Fitting a minibinder to an iron dependent repressor

The site on this bacterial iron dependent repressor metal binding and dimerisation domain-containing protein is chemically mixed. Its helices set leucine, isoleucine and methionine among polar and charged side chains, so a binder must cover greasy surface while leaving the polar groups with partners or access to water.

Target sequence: MKEVWKKFDENELTHSSAHHLMAIFELLKTKGYARGIDVAKHLGITRGSVAITLKQLKKKGLISEDENKFFQLSQPGKDLVNTVLSKRHILIKFLKEVLQLSPMNAEIDACKIEHLISQEMGEKLLMFMGFFMSDRMEVKEFKAGFKEFTFACQSTETCQVCETECFYSGKTEQDIIQME

Starting minibinder, 66 residues: SEDDITFNEALIYKQQYLDYKEGREKGYIYEPITEEEAQEAYEKFKRYLDKKFGKNDKLPDFLLSN

In silico complex, binder last:
Amino acid sequence: MKEVWKKFDENELTHSSAHHLMAIFELLKTKGYARGIDVAKHLGITRGSVAITLKQLKKKGLISEDENKFFQLSQPGKDLVNTVLSKRHILIKFLKEVLQLSPMNAEIDACKIEHLISQEMGEKLLMFMGFFMSDRMEVKEFKAGFKEFTFACQSTETCQVCETECFYSGKTEQDIIQME
Amino acid sequence: SEDDITFNEALIYKQQYLDYKEGREKGYIYEPITEEEAQEAYEKFKRYLDKKFGKNDKLPDFLLSN
């Protein structure tokens, strides 16, 4: 039995928790303070929902609350936000520049996955983006070739990309359109 | 050792620098670090990159902007 799902669950920051931490961070930057009601307004959710999540984040030591109900990020909380934001920026750049997603879809998709990628994936992605955003001729040729590429399988046995028999083997774009 | 900056640490330093610059540019009320601390974060991030990519006089622009 594969243990992959067990490792996935052990260290995952929930999407909701990450967004609450980032909301506190943003409020501190723009207003200089963050209260539960400010977080609720920022996220567009109920104060009751925010109170539950912030209580859990306090328990984990990622935030603190003073006697006046003002929240602060702990140092671990700041560090966590900074790693998530940095991964977000790398992902947005990849999605926009390499895959050429629209700016809005790049932002949405990066937001969905920013807290899920492994350290190894993040580091390799950073290195790849350093190469891809360079002025090297290899990159220019890659971009030109990728734009003109039409996906077609080379064999009926096993597709190198899917590692299974390719459905589109021997078909052209025109053939596919006519099938409808 | 200072020479063994991890990827997560490098991301923290990168984002600290970028957050400081954004705050100065947009006039944010709250800036959690000083200009000296932001410059140190930049230097630490650059040291990580130099180890991974080799020394370079010019960093790729996307690494220094949001």
């Amino acid at each position: 039995m594969k243990e992959v799902w067990k490792k996935f669950d052990e260290n995952e920051l929930t999407h909701s928790s990450a967004h609450h931490l980032m909301a506190i961070f943003e409020l501190l930057k723009t207003k200089g303070y963050a209260r539960g009601i400010d977080v609720a307004k920022h996220l567009g959710i109920t104060r009751g929902s925010v109170a539950i999540t912030l209580k859990q984040l306090k328990k984990k030591g990622l935030i603190s609350e003073d006697e006046n109900k003002f929240f602060q990020l702990s140092q671990p909380g700041k560090d966590l936000v900074n790693t998530v934001l940095s991964k977000r920026h790398i992902l947005i750049k990849f999605l926009k520049e390499v895959l050429q997603l629209s700016p809005m879809n790049a932002e949405i998709d990066a937001c969905k996955i920013e807290h899920l990628i492994s350290q190894e994936m993040g580091e390799k992605l950073l290195m790849f983006m350093g190469f891809f955003m360079s002025d090297r001729m290899e990159v220019k040729e890659f971009k030109a070739g990728f734009k003109e590429f039409t996906f077609a399988c080379q064999s009926t046995e096993t597709c190198q990309v899917c590692e299974t028999e390719c459905f589109y083997s021997g078909k052209t774009e025109q053939d596919i359109i006519q099938m409808e | 050792s200072e020479d063994d900056i991890t990827f997560n640490e490098a991301l923290i330093y990168k984002q600290q620098y970028l957050d400081y610059k954004e705050g100065r540019e947009k006039g944010y009320i709250y800036e959690p670090i000083t200009e000296e601390e932001a410059q140190e974060a930049y230097e630490k991030f650059k040291r990580y990159l130099d180890k991974k990519f080799g020394k370079n006089d010019k960093l790729p622009d996307f690494l220094l902007s949001n």

All structures and binding outcomes here come from computation; none has been measured.

At the start, the binder's first helix lays L11, I12, K14 and Q15 along target residues 79 to 89, while F7 reaches across to target residues 119 to 126. The following loop rests against target K29. The second helix brings K52 to target E123 and F53 to target M127, and the third places F62 and L63 around target L126, M129 and M133. Each step edits the best design so far and is compared with it.

The first step, F53Y, gives a large predicted loss in binding. The phenylalanine lies against target M127 and G130, and with tyrosine the binder cannot be placed reliably. The added hydroxyl may be hard to accommodate in this starting arrangement, though there is no dependable structure to confirm that.

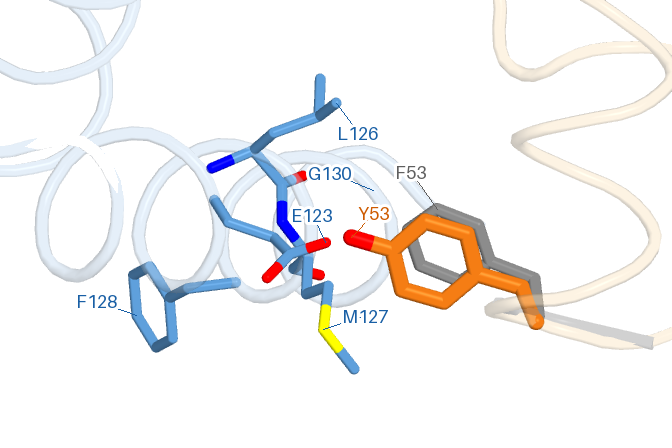
F53Y overlaid on the earlier pose, with the old side chain gray, the new one orange, and target E123, L126, M127, F128 and G130 blue. Here and below, any dashes link polar atoms that lie close in one sampled model; the text counts only contacts that most of the models share.

At the same position, F53I is predicted to diminish binding. Isoleucine is still hydrophobic, yet the pose again becomes uncertain. Greasiness alone seems insufficient beside target M127 and G130, where a short, branched side chain may lack the ring's reach.

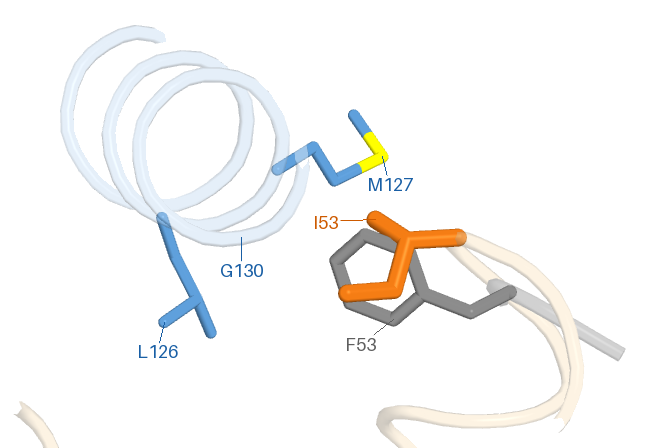
F53I beside target L126, M127 and G130.

Next door, K52Y is predicted to be harmful. The lysine forms a salt bridge with target E123, which a neutral ring cannot reproduce. No trustworthy pose emerges, so lost charge and added bulk both remain possible causes.

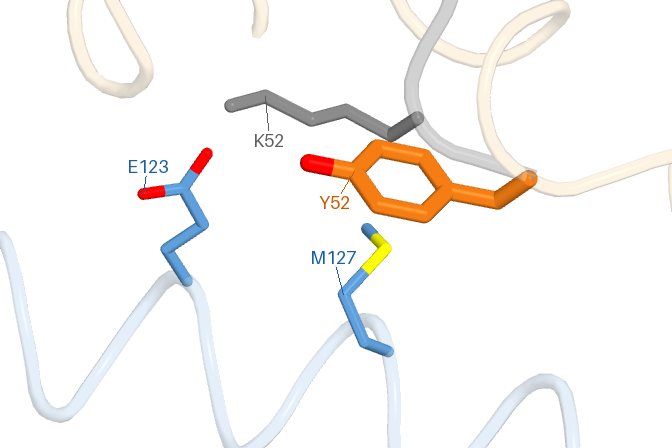
K52Y with target E123 and M127.

L11Q leaves predicted binding about the same. Leucine sits against target T83, S86 and K87, whereas glutamine concentrates on S86 and hydrogen bonds to it. Binder K14 and Q15 meanwhile lose their bonds to that serine, suggesting an even trade. The leucine stays.

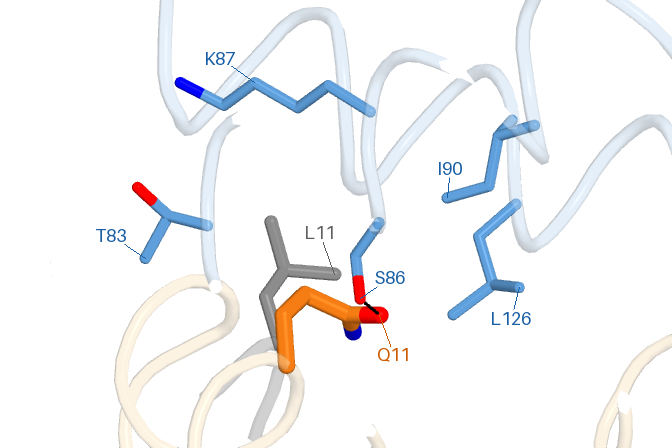
L11Q among target T83, S86, K87, I90 and L126.

The combination F7T/K52W/F53Y/F62E is predicted to diminish binding sharply. It removes the rings that meet target L126 and M129, gives up the salt bridge to target E123, and leaves no reliable placement. Lost hydrophobic cover is a plausible cause, but no single edit can be blamed.

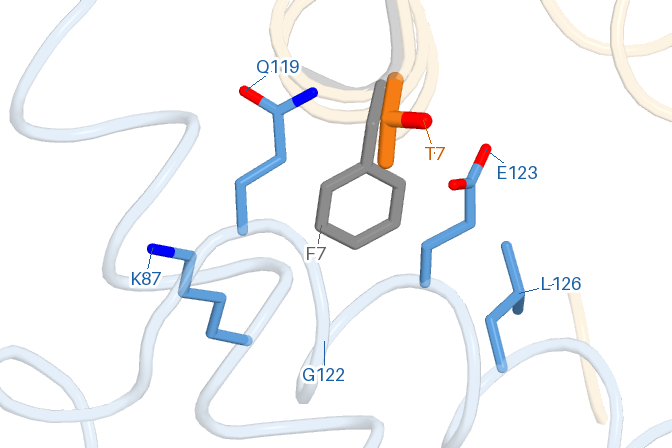
F7T overlaid on the earlier pose, near target K87, Q119, G122, E123 and L126.

With I12Y comes a large predicted loss. Isoleucine in the first helix rests on target D79 and T83, and the tyrosine variant has no convincing bound arrangement. Polar as those neighbours are, the space beside them may suit a compact aliphatic group better than a long ring.

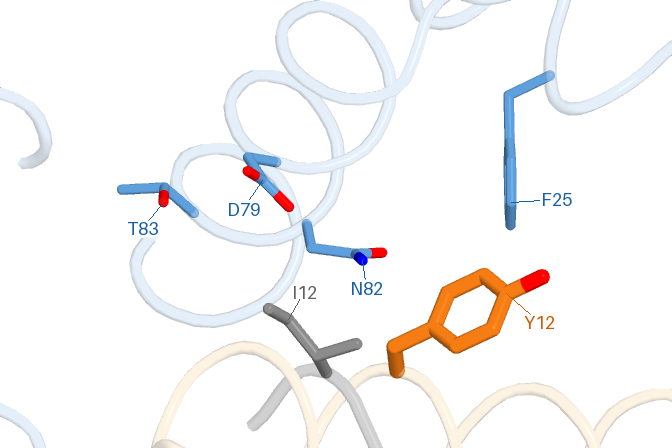
I12Y with target F25, D79, N82 and T83.

K14H is predicted to boost binding greatly. Like lysine, histidine hydrogen bonds to target S86, but it also lies against that serine and target I90. A ring with polar edges and a flat face probably suits this junction of hydroxyl and hydrocarbon. Farther away, binder N56 and K58 pick up target G130 and M133, while binder Y30 and N66 give up some interactions. This variant replaces the start as the best design so far.

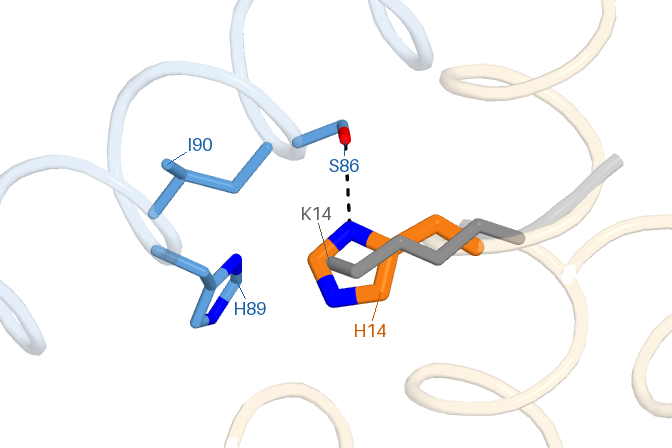
K14H beside target S86, H89 and I90.

F7N is predicted to be very harmful. The phenylalanine spreads over target Q119, G122, E123 and L126 in the starting complex; with asparagine, the binder's position is uncertain. Glycine leaves a shallow hollow on a helix, and a small amide likely covers it poorly compared with a ring.

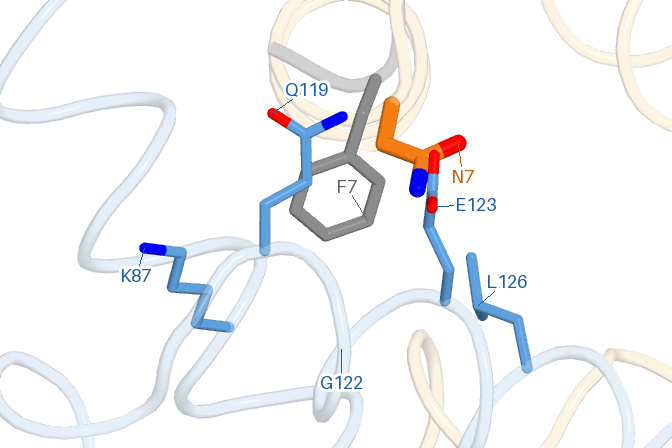
F7N overlaid on the earlier pose, with target K87, Q119, G122, E123 and L126.

In the third helix, F62L is predicted to be harmless. Phenylalanine touches target K93, E97, M129 and M133, while leucine retains only the M133 packing and a backbone hydrogen bond to K93. The ring's extra coverage appears dispensable, but without a gain the edit is not adopted.

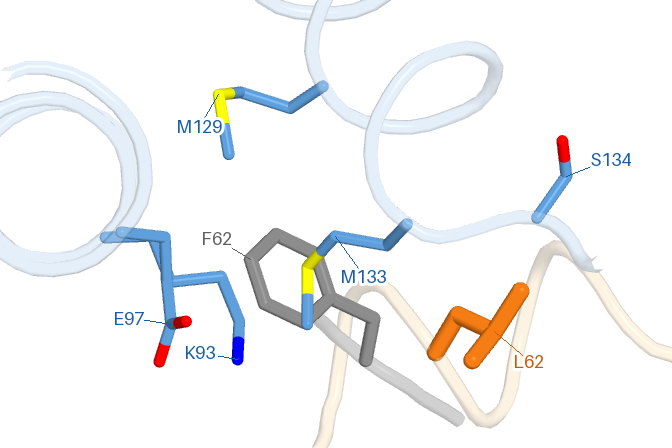
F62L among target K93, E97, M129, M133 and S134.

D19N brings a predicted gain. The aspartate lies against target F25, an unpromising neighbour for a charge, whereas asparagine hydrogen bonds to target N82. A neutral amide that can both donate and accept probably fits better here. In the binder's loop, Y30 regains target L28 and E31 settles against target K78, although I29 loses a backbone bond. The edit is carried forward with K14H.

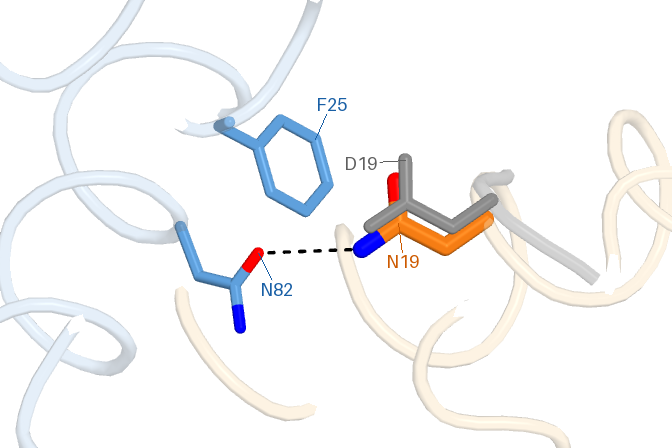
D19N with target F25 and N82.

For Q15I/E31S/F62M, the result is a large predicted loss. Isoleucine still touches target N82, L85 and S86 but cannot make glutamine's hydrogen bond to the S86 backbone. Serine gives up the salt bridge to target K78, and binder N19 loses its bond to target N82. Methionine preserves most of the ring's contacts, so the polar losses look the likelier cause, though the edits are not separated.

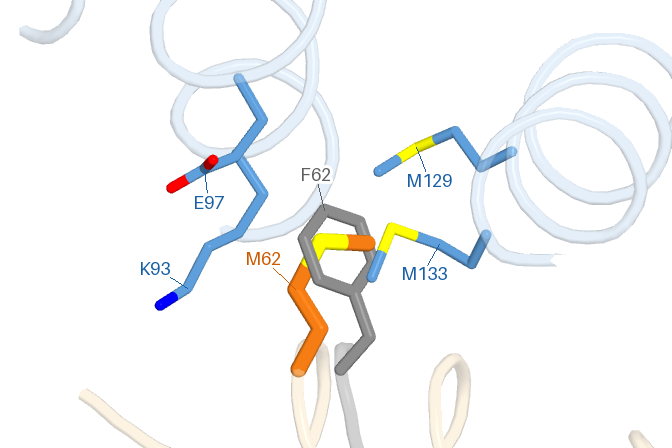
F62M against target K93, E97, M129 and M133.

L63E is predicted to diminish binding severely. Leucine covers target L126 and M129 while its backbone bonds to target H89; glutamate holds no lasting contact. A carboxylate presumably prefers water to this greasy patch. Binder H14 also loses its packing against target S86 and H89.

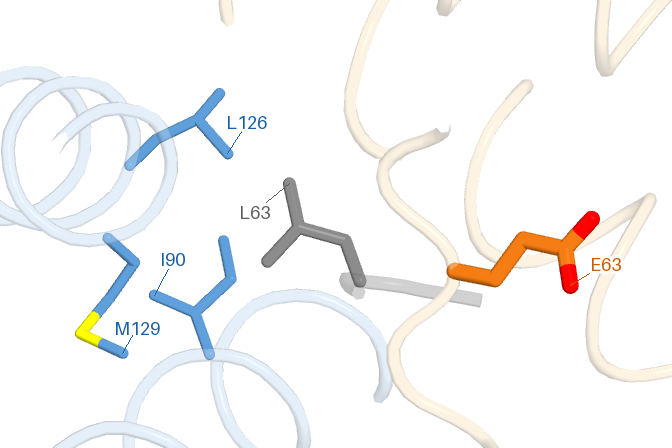
L63E near target I90, L126 and M129.

Together, H14M/F53Y/F62L are predicted to be harmful. Methionine keeps histidine's contact with target H89 and I90 but lacks its hydrogen bond to S86. Binder Y53 and L62 cover less than the phenylalanines did, and binder Y48 and K52 both let go of target E123. Since F62L alone was neutral, suspicion falls on the other edits or on the combination.

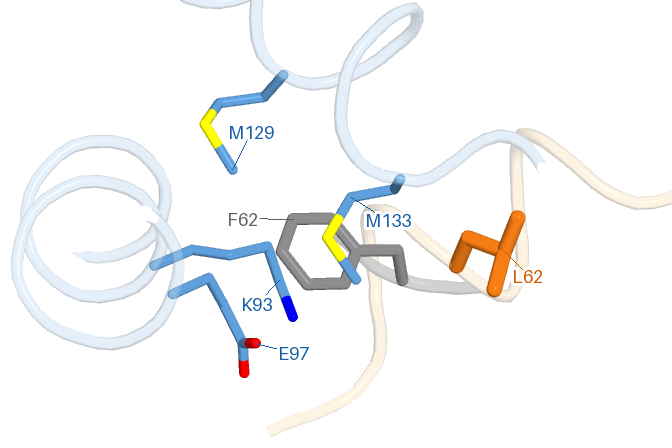
F62L with target K93, E97, M129 and M133.

E31D/P32A/F53Y/F62L is predicted to boost binding. Aspartate preserves the salt bridge to target K78, position 32 makes no steady contact either way, and L62 reaches target K93, E97 and M133. Y53 now maintains the packing on target L126 and M127 and adds a hydrogen bond to the E123 backbone. Finding a partner for the hydroxyl may explain why tyrosine is acceptable here after faring badly in other settings. The gain belongs to the group, and all four edits are kept.

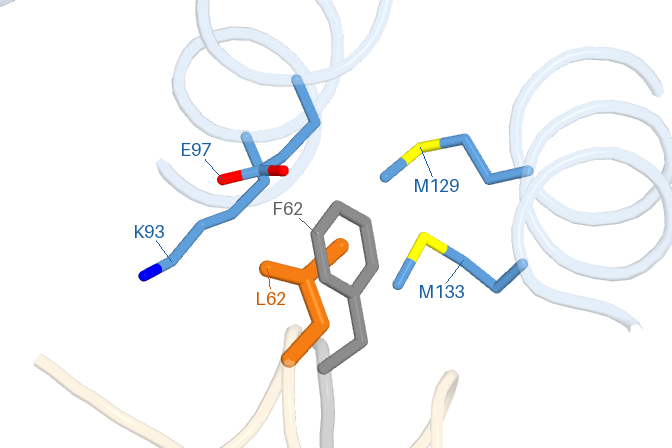
F62L beside target K93, E97, M129 and M133.

The set E2P/K52N/P60L is predicted to be helpful. None of the new residues steadily touches the target, and the salt bridge from position 52 to target E123 disappears. Binder L63 shifts from target I90 and K93 back to L126, which binder F7 leaves. These contacts do not explain the gain, but they show that the lysine is dispensable in this setting. All three edits go forward.

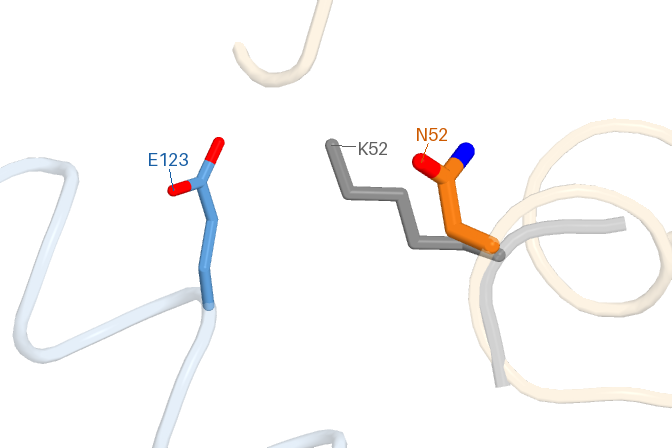
K52N near target E123.

L11N makes little predicted difference. Asparagine keeps leucine's contacts with target T83 and S86, loses K87, and adds a side-chain hydrogen bond to S86. As with glutamine, a polar bond seems to offset lost packing, and leucine is retained.

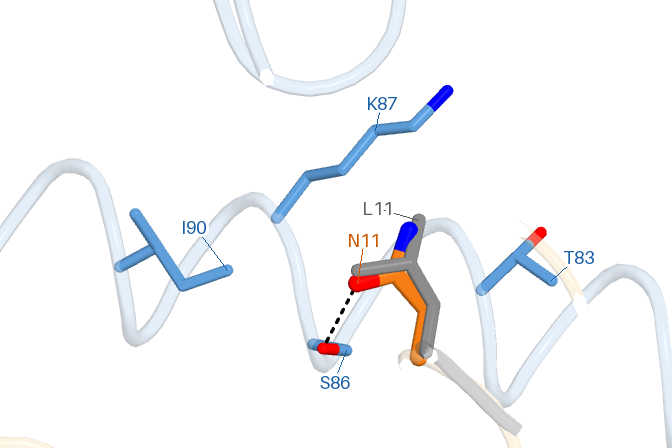
L11N with target T83, S86, K87 and I90.

N19Y is predicted to be neutral. Tyrosine exchanges the hydrogen bond to target N82 for packing against target F25 and K29. Binder E22 loses its salt bridge to that lysine, and binder Q15 its hold on target S86, which may cancel any benefit from the ring. Asparagine stays.

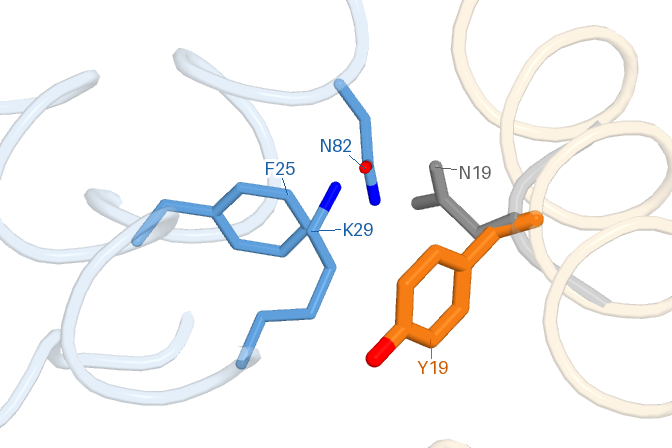
N19Y among target F25, K29 and N82.

With L63V, predicted binding is essentially unchanged. Valine keeps the backbone bond to target H89 but no longer reaches target L126. Binder H14 and L62 gain contact with target I90 and M129, respectively, perhaps compensating. A smaller hydrophobe is thus tolerated where glutamate was not, though the edit is not taken up.

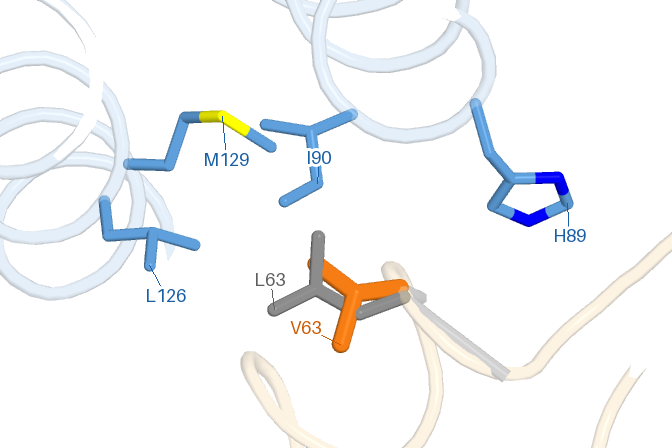
L63V near target H89, I90, L126 and M129.

The best design overall carries E2P/K14H/D19N/E31D/P32A/K52N/F53Y/P60L/F62L. It shows a large predicted gain over the start, and its interface is modelled with confidence.

Final sequence: SPDDITFNEALIYHQQYLNYKEGREKGYIYDAITEEEAQEAYEKFKRYLDKNYGKNDKLLDLLLSN

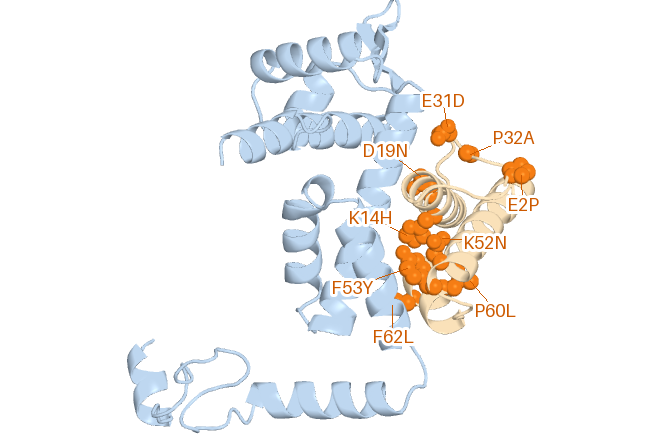
The final complex, with the target pale blue, the binder pale orange, and side chains that differ from the start as orange spheres.

Against this target, the predictions favor a first helix that combines close packing with neutral hydrogen bonding. The clearest support is for histidine at binder position 14, beside target S86, and asparagine at 19, facing target N82, although tyrosine does about as well at 19. They also favor keeping phenylalanine at 7 over target G122 and a compact isoleucine at 12, while 11 accepts leucine or an amide. Glutamine at 15 and an acid at 31, paired with target K78, look valuable, but that evidence comes only from combined edits.

Across target L126, M127, M129 and M133, the predictions favor hydrophobic cover: an aromatic ring at binder position 53, leucine or phenylalanine at 62, and leucine or valine at 63. Tyrosine at 53 depends on its setting, appearing in an improved design only where its hydroxyl finds the target backbone. The changes to avoid are a small polar residue at 7, tyrosine at 12, a bulky aromatic at 52, isoleucine at 53 and a negative charge at 63.